Side-chain swaps in a minibinder against a DUF4280 protein

The target was the DUF4280 domain-containing protein from Paenibacillus sp. KS1.

Target sequence: MQPYVVAGATIKCNCGSSTSRLKVEKSHGVYIRGKVQLNVNDYKPNANIESFGLCSSRANPDVQRAGGPVRCNPNVATSWIYGKKDMLVGKQPALLNISQNSCMYQGTIRIVDNGQLS

Starting binder: MSEEERRLMRELAELRRKLRRMEANFERRYGMTNEEFAALVFSGEASDEAQKRENAIITQAEITFKFFDNGAISPAEAVRRLRGLDLDYDLQ

Predicted starting complex, target first:
């Protein structure tokens, strides 16, 4: 049984200095205990995915230029994989705690807390 | 389409076939799909480091192809990233 993810969930990037949060600017109209349920299309920088603090990815050109970590600007260009394909939230598969993504600088993004109890 | 771009597209087709082979071999060898195994990784029930690495390779390759299919990265960039993922891992 896969736990569903709501706004306020905690996410982590393996190149980031800190965890960050998932959010949504406009509710999809589906709620779990008063919190907005998320879908796989909730991947947009700043609208959905907050900064992971500093970025240490060698694929980030600003990291190369600075010779060390720089501010994370989470550049994510695709929907999450491993959503619940047979349950739609706002016409997209529901986001699951096992869902994963990656930024353009090849940082792996995982959900570490689904937000339902926080 | 340039001759170089045609070559890159042929290489991407081969890399996609390798990903499909890895997915099939994963399911045959372990009795579950890569997605089903990701649930064990999340729950902390997956202990075999080689199996977890194979799962991670497949997952990253799928995301990379999604980036390419969306037009977010060029054929050359997609090939570069996929070559770095060791899509022959299942043959070792």
């Amino acid at each position: 049984m896969q736990p569903y993810v709501v706004a306020g969930a905690t996410i982590k990037c393996n190149c980031g200095s800190s965890t960050s949060r998932l959010k949504v600017e406009k509710s999809h109209g589906v709620y779990i205990r008063g919190k907005v349920q998320l879908n796989v299309n909730d991947y947009k920088p700043n609208a959905n995915i907050e900064s992971f603090g500093l970025c240490s990815s060698r694929a980030n050109p600003d990291v190369q230029r600075a010779g060390g970590p720089v501010r994370c600007n989470p550049n994510v260009a695709t929907s999450w994989i491993y959503g619940k394909k047979d349950m739609l939230v706002g016409k997209q598969p529901a986001l699951l705690n096992i869902s994963q993504n990656s930024c353009m600088y090849q940082g792996t993004i995982r959900i570490v807390d689904n937000g339902q109890l926080s | 389409m340039s001759e170089e771009e045609r070559r890159l597209m042929r290489e991407l087709a081969e890399l996609r076939r390798k990903l499909r082979r890895m997915e099939a071999n994963f399911e045959r060898r372990y009795g579950m799909t890569n997605e089903e195994f990701a649930a064990l990784v999340f729950s902390g029930e997956a202990s075999d480091e080689a199996q977890k690495r194979e799962n991670a390779i497949i997952t990253q390759a799928e995301i990379t192809f999604k980036f390419f299919d969306n037009g977010a990265i060029s054929p050359a960039e997609a090939v570069r990233r996929l070559r770095g993922l060791d899509l022959d891992y299942d043959l070792q």

All structures and binding effects described here were computed predictions, and none was measured.

The first design combined F42N and R81D. The binder's F42, on helix 2, had rested against target N97, while its R81, on helix 4, had hydrogen-bonded to the backbone of target M104 and leaned on Q106. Predicted affinity fell steeply, and the binder could no longer be placed reliably. Two large side chains had become short polar ones, probably unable to reach their partners, though their separate costs were unknown.

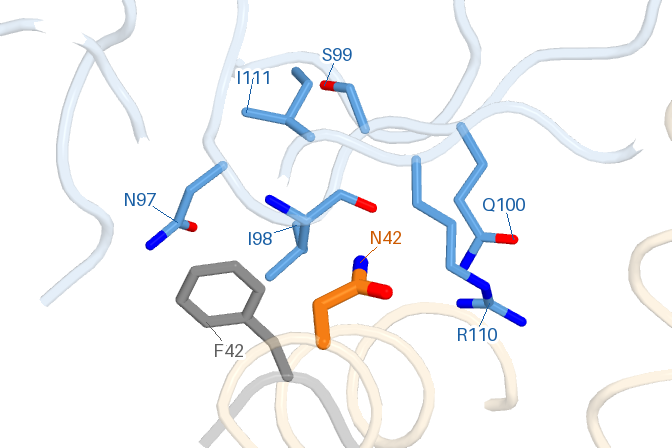
F42N laid onto the earlier pose near target N97, I98 and I111, with the old side chain gray, the new one orange and target residues blue. Each close-up shows one of several predicted models, with close polar atoms joined by dashes; the text follows the consensus of the predictions, so the two can differ.

Next came I63L on helix 3, where the isoleucine had sat against target I81, N101 and S102. Predicted affinity rose, and this became the running best. Leucine touched the same residues, so moving the branch one carbon outward may simply have improved the fit. Elsewhere, binder E62 replaced T59 as a hydrogen-bond partner of target Y82, binder F42 reached target I111, and binder E35 lost its salt bridge to target K85.

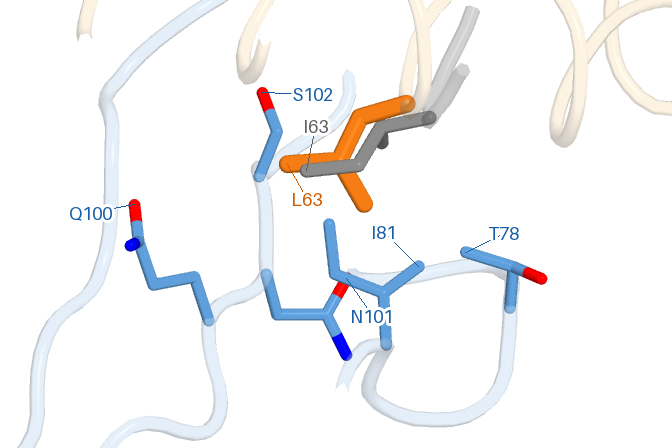
I63L beside target I81, N101 and S102.

On that background, E35Q and F67L went in together. E35, on helix 2, had lain against target Y82, and F67, on helix 3, had covered target T78, S102, C103 and M104. The pair raised predicted affinity, and both swaps were carried forward. Q35 hydrogen-bonded to the backbone of target Y82 and G83 and touched Y82 and I98, whereas L67 only grazed the target. Binder T59 also regained its bond to target Y82. Unlike glutamate, glutamine can donate hydrogen bonds, a plausible source of the gain, although neither swap was tested alone.

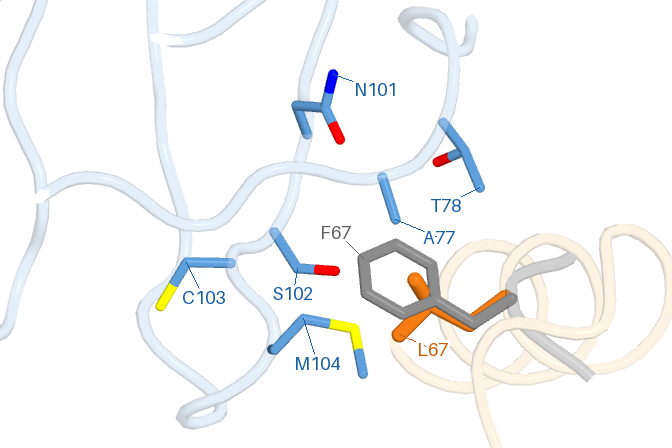
F67L near target T78, S102, C103 and M104.

E62R reversed the charge of a helix 3 glutamate that had hydrogen-bonded to target Y82. Predicted affinity fell relative to the running best. The arginine lost that bond and brought its positive charge close to target K85, so the likely cost was a missing acceptor for the tyrosine together with repulsion from the lysine.

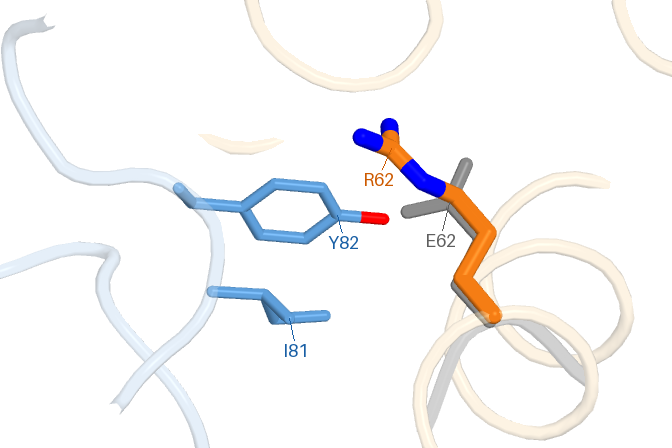
E62R alongside target I81 and Y82.

The next design carried Q35E, K66A and F68S. Q35 had held the backbone of target Y82 and G83. K66, on helix 3, had stretched along target T78, S79 and I81 and hydrogen-bonded to S79, while F68 had no consistent partner. Together the swaps lowered predicted affinity. E35 recovered the salt bridge to target K85 but gave up the backbone bonds, A66 reached only target T78, and S68 stayed out of the interface. The salt bridge apparently could not make up for the combined losses.

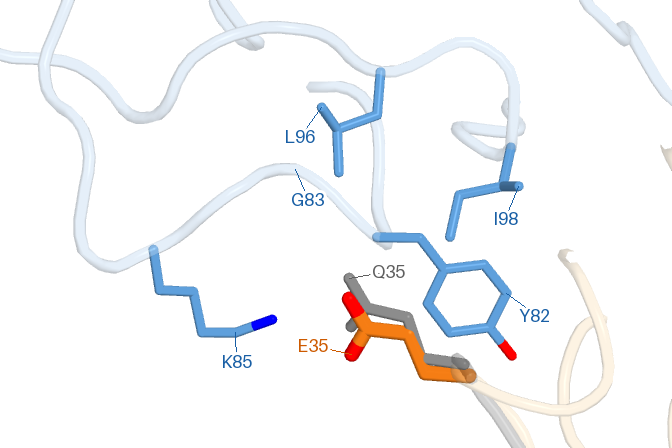
Q35E with target Y82, G83, K85 and I98.

Q35E was then combined with A38N and F42I, all on helix 2. Beside the backbone bonds of Q35, A38 had nestled against target Y82 and I98, and F42 against target N97 and I98. There was a large fall in predicted affinity, and no dependable binding arrangement emerged. Asparagine may have crowded a space suited to alanine, but there were no trustworthy contacts to separate that from the other changes.

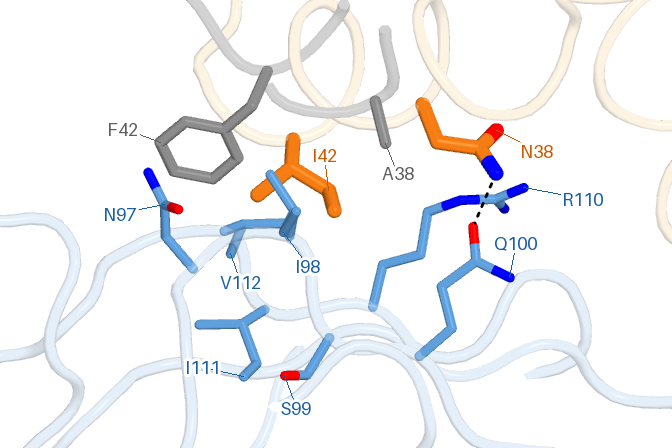
F42I and A38N near target N97, I98, Q100 and I111.

L63H changed only the leucine that, in the running best, lay against target I81 and N101. Predicted affinity dropped sharply, and the binder's position became uncertain. A flat, polar imidazole was probably a poor substitute for an aliphatic side chain next to the target's isoleucine.

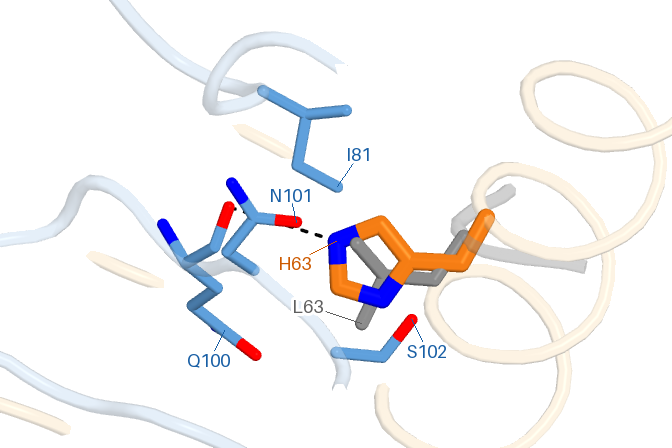
L63H among target I81, Q100, N101 and S102.

K66E put an acid in place of the lysine that had run along target T78, S79 and I81. This lowered predicted affinity. Glutamate still touched target T78 and I81 but lost the hydrogen bond to S79, and nearby binder N70 let go of the backbone of target A77. As with alanine here, the replacement may have lacked the reach and the donor group needed to engage the serine.

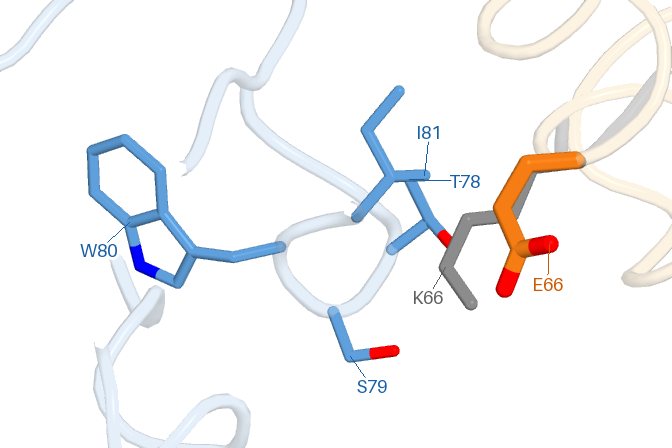
K66E next to target T78, S79 and I81.

With L63Q, the leucine facing target I81 and N101 became an amide of similar size. The fall in predicted affinity was large, and the model gave no convincing placement for the binder. Glutamine is flexible, so the result suggested that polarity was a problem at this position, beyond any awkwardness of histidine's ring.

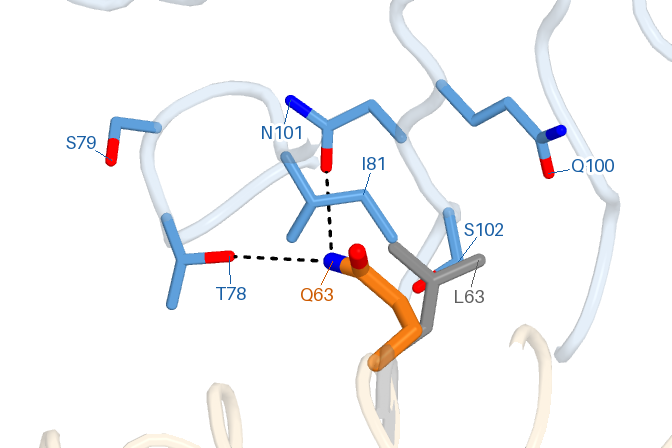
L63Q with target T78, I81, N101 and S102.

Another design brought together Q35D, A39M and T59Q. Q35 had bonded to the backbone of target Y82 and G83, A39 had just brushed target I98, and T59 had both touched and hydrogen-bonded to target Y82. Predicted affinity fell far below that of the running best. D35 and Q59 still touched the tyrosine, but neither bonded to it. Q59 bonded to target Q100 instead, and M39 reached target P3 and I98. These new contacts seemed a poor trade for the hydrogen bonds around target Y82, though no single swap could be blamed.

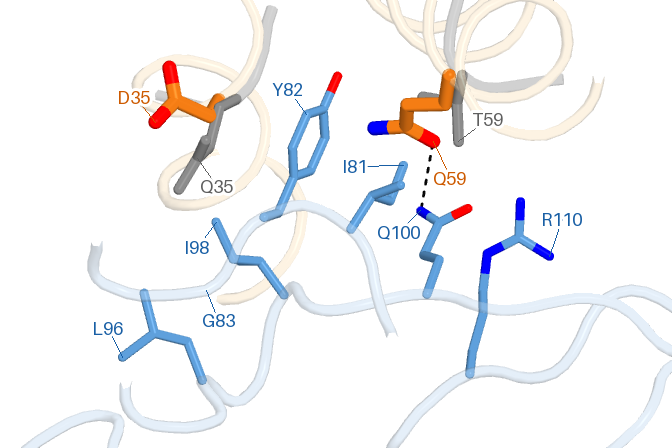
T59Q and Q35D around target Y82, G83, I98 and Q100.

Q60I replaced a helix 3 glutamine that had hydrogen-bonded to T108, on a strand of the target. On its own, it sent predicted affinity down steeply. The isoleucine found no lasting partner, and little else changed. Being shorter and nonpolar, it could not bond to the threonine, which suggested that this polar link mattered a great deal.

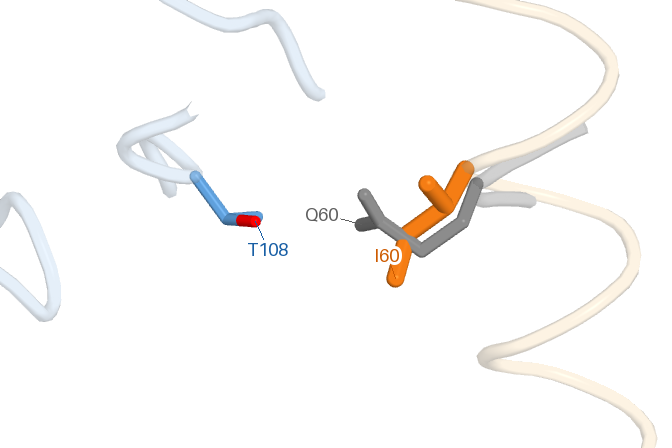
Q60I and target T108.

N34I was paired with L63N. N34, on helix 2, had hydrogen-bonded to target Y82, and L63 had pressed against target I81 and N101. Predicted affinity fell heavily, leaving no reliable model of the complex. That agreed with the earlier polar swaps at binder position 63, so it revealed little about what N34I itself had cost.

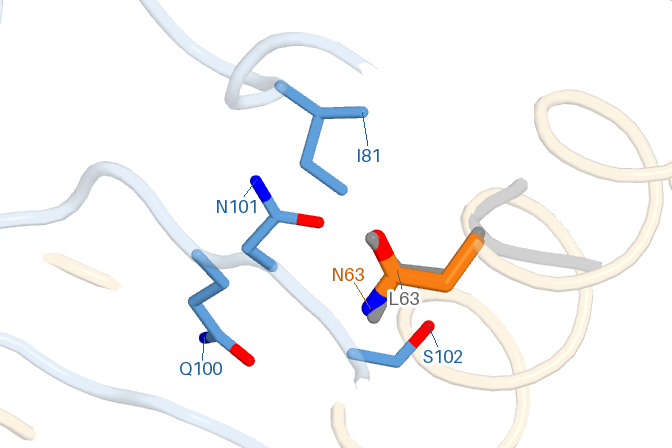
L63N facing target I81, N101 and S102.

F42M and L63T altered the phenylalanine lying on target N97 and I98 and the leucine lying on target I81 and N101. The result was a sharp decline in predicted affinity, with the docking too uncertain to read contacts from. Threonine, both smaller and more polar than leucine, could have been enough to explain this, leaving the effect of methionine unresolved.

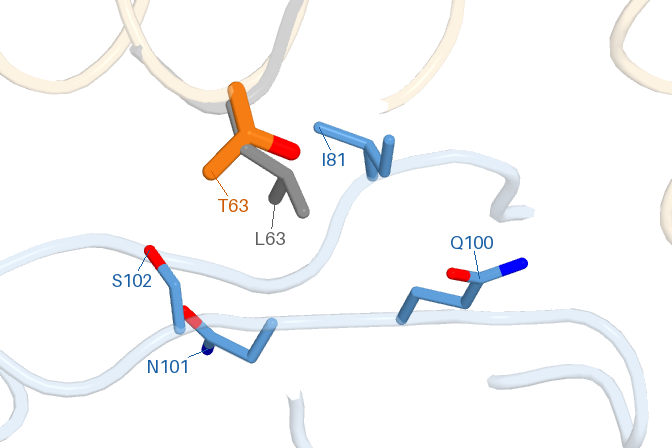
L63T laid onto the earlier pose beside target I81, N101 and S102.

Q35H exchanged the glutamine that had touched target Y82 and I98 and bonded to the backbone of Y82 and G83. Predicted affinity went down. Histidine stayed against target Y82 and I98 but made neither backbone bond, and binder A38 slipped off the tyrosine. This single swap supported the idea that glutamine's value lay in where it placed its amide, which a rigid ring presumably could not copy.

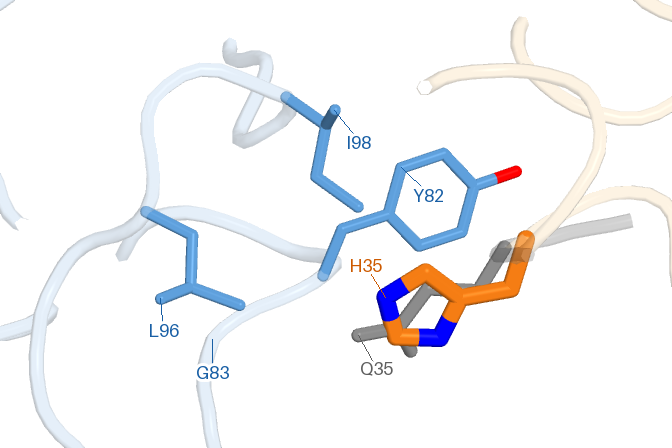
Q35H by target Y82, G83 and I98.

In the following design, Q35K replaced that same backbone-binding glutamine, and L63V shortened the leucine against target I81 and N101. Predicted affinity fell by a wide margin. K35 touched target Y82 and I98 without the backbone bonds, and V63 met target I81, N101 and S102. Unlike the designs with a polar residue at 63, this one kept a defined binding position. The lost bonds, a looser fit by valine, or both may have caused the fall.

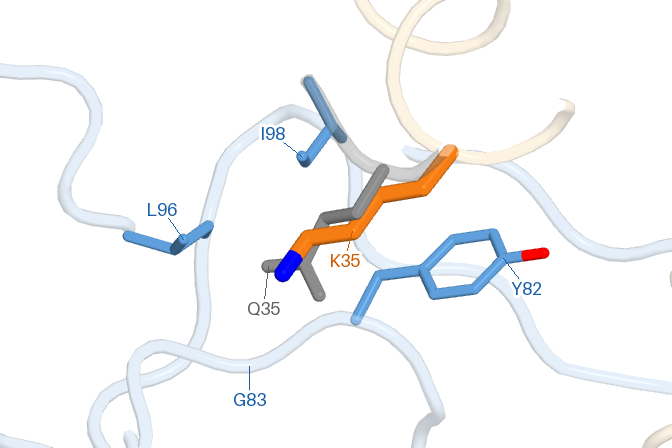
Q35K near target Y82, G83 and I98.

A38R and L63H were introduced together, at the alanine tucked against target Y82 and I98 and the leucine on target I81 and N101. Predicted affinity plunged, and no credible complex was obtained. Since L63H alone had done likewise, this could not show whether there was room for arginine at binder position 38.

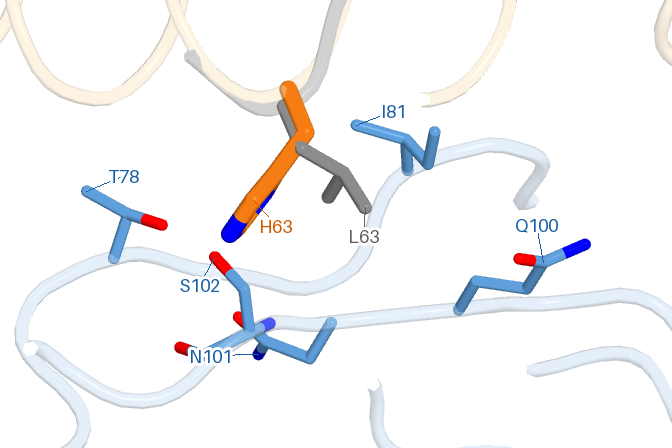
L63H laid onto the earlier pose with target T78, I81, N101 and S102.

Then came L8A and R20E on helix 1, with F68Y on helix 3. None of the old residues had been in sustained contact with the target. Predicted affinity rose, and the design became the running best. The new residues made no sustained contact either, so the interface did not explain the gain. An indirect effect on the binder's fold or overall charge was possible, but untested.

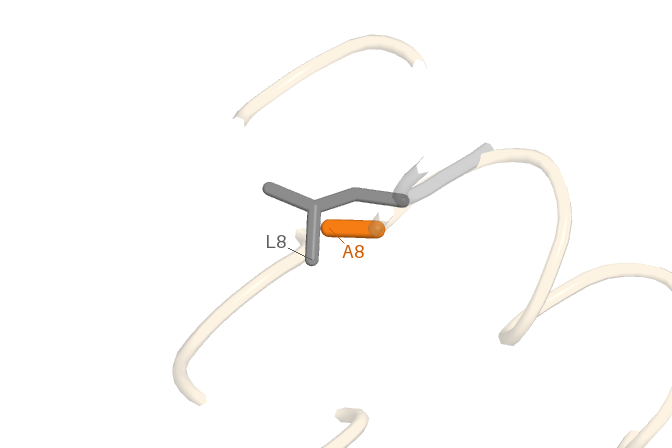
L8A, with no target residue near enough to draw.

To that design were added K66I and R81P. K66 had lain along target T78, S79 and I81 with a bond to S79, and binder R81 had bonded to the backbone of target M104 and touched Q106. Predicted affinity fell steeply. I66 only skimmed target T78 and I81, P81 scarcely reached target Q106, and the hydrogen bonds at both positions were gone. Proline may also have disturbed helix 4. Binder L67 settled against target A77, T78 and M104, evidently without compensating.

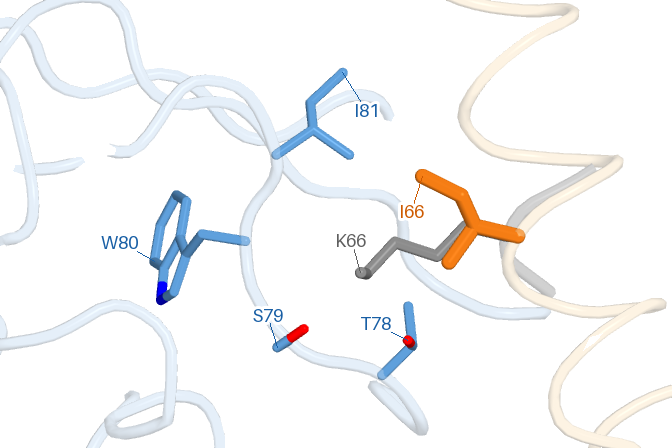
K66I beside target T78, S79 and I81.

The best design overall therefore carried L8A, R20E, E35Q, I63L, F67L and F68Y. Its predicted affinity was far above that of the starting binder, and its interface was modelled with confidence.

Final binder: MSEEERRAMRELAELRRKLERMEANFERRYGMTNQEFAALVFSGEASDEAQKRENAIITQAELTFKLYDNGAISPAEAVRRLRGLDLDYDLQ

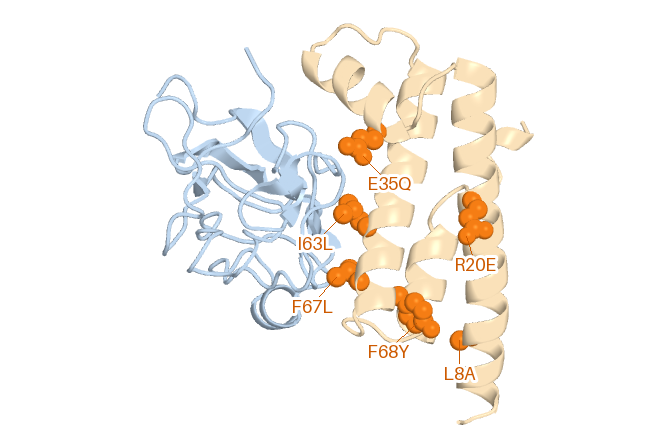
The whole final complex, with the target pale blue, the binder pale orange and the side chains that differ from the start as orange spheres.

The predictions most clearly favored an aliphatic side chain at binder position 63, against target I81 and N101, with leucine the best of those tried. Around target Y82 they favored a glutamine at binder 35 to engage the backbone of Y82 and G83, supported by hydrogen bonds from binder N34, T59 and E62. Single swaps also argued for keeping a polar partner for target T108, supplied by binder Q60, and a long hydrogen-bond donor for target S79, supplied by binder K66. The binder's small A38 and aromatic F42 by target I98, and its R81 on the backbone of target M104, also belonged to the modelled interface, though they were only ever changed alongside other residues.

What the predictions disfavored was a polar residue at binder 63, a positive charge at 62 near target K85, and side chains that gave up the hydrogen bonds at 35, 60 or 66, even when they still touched the target. An aromatic ring at binder 67 appeared dispensable.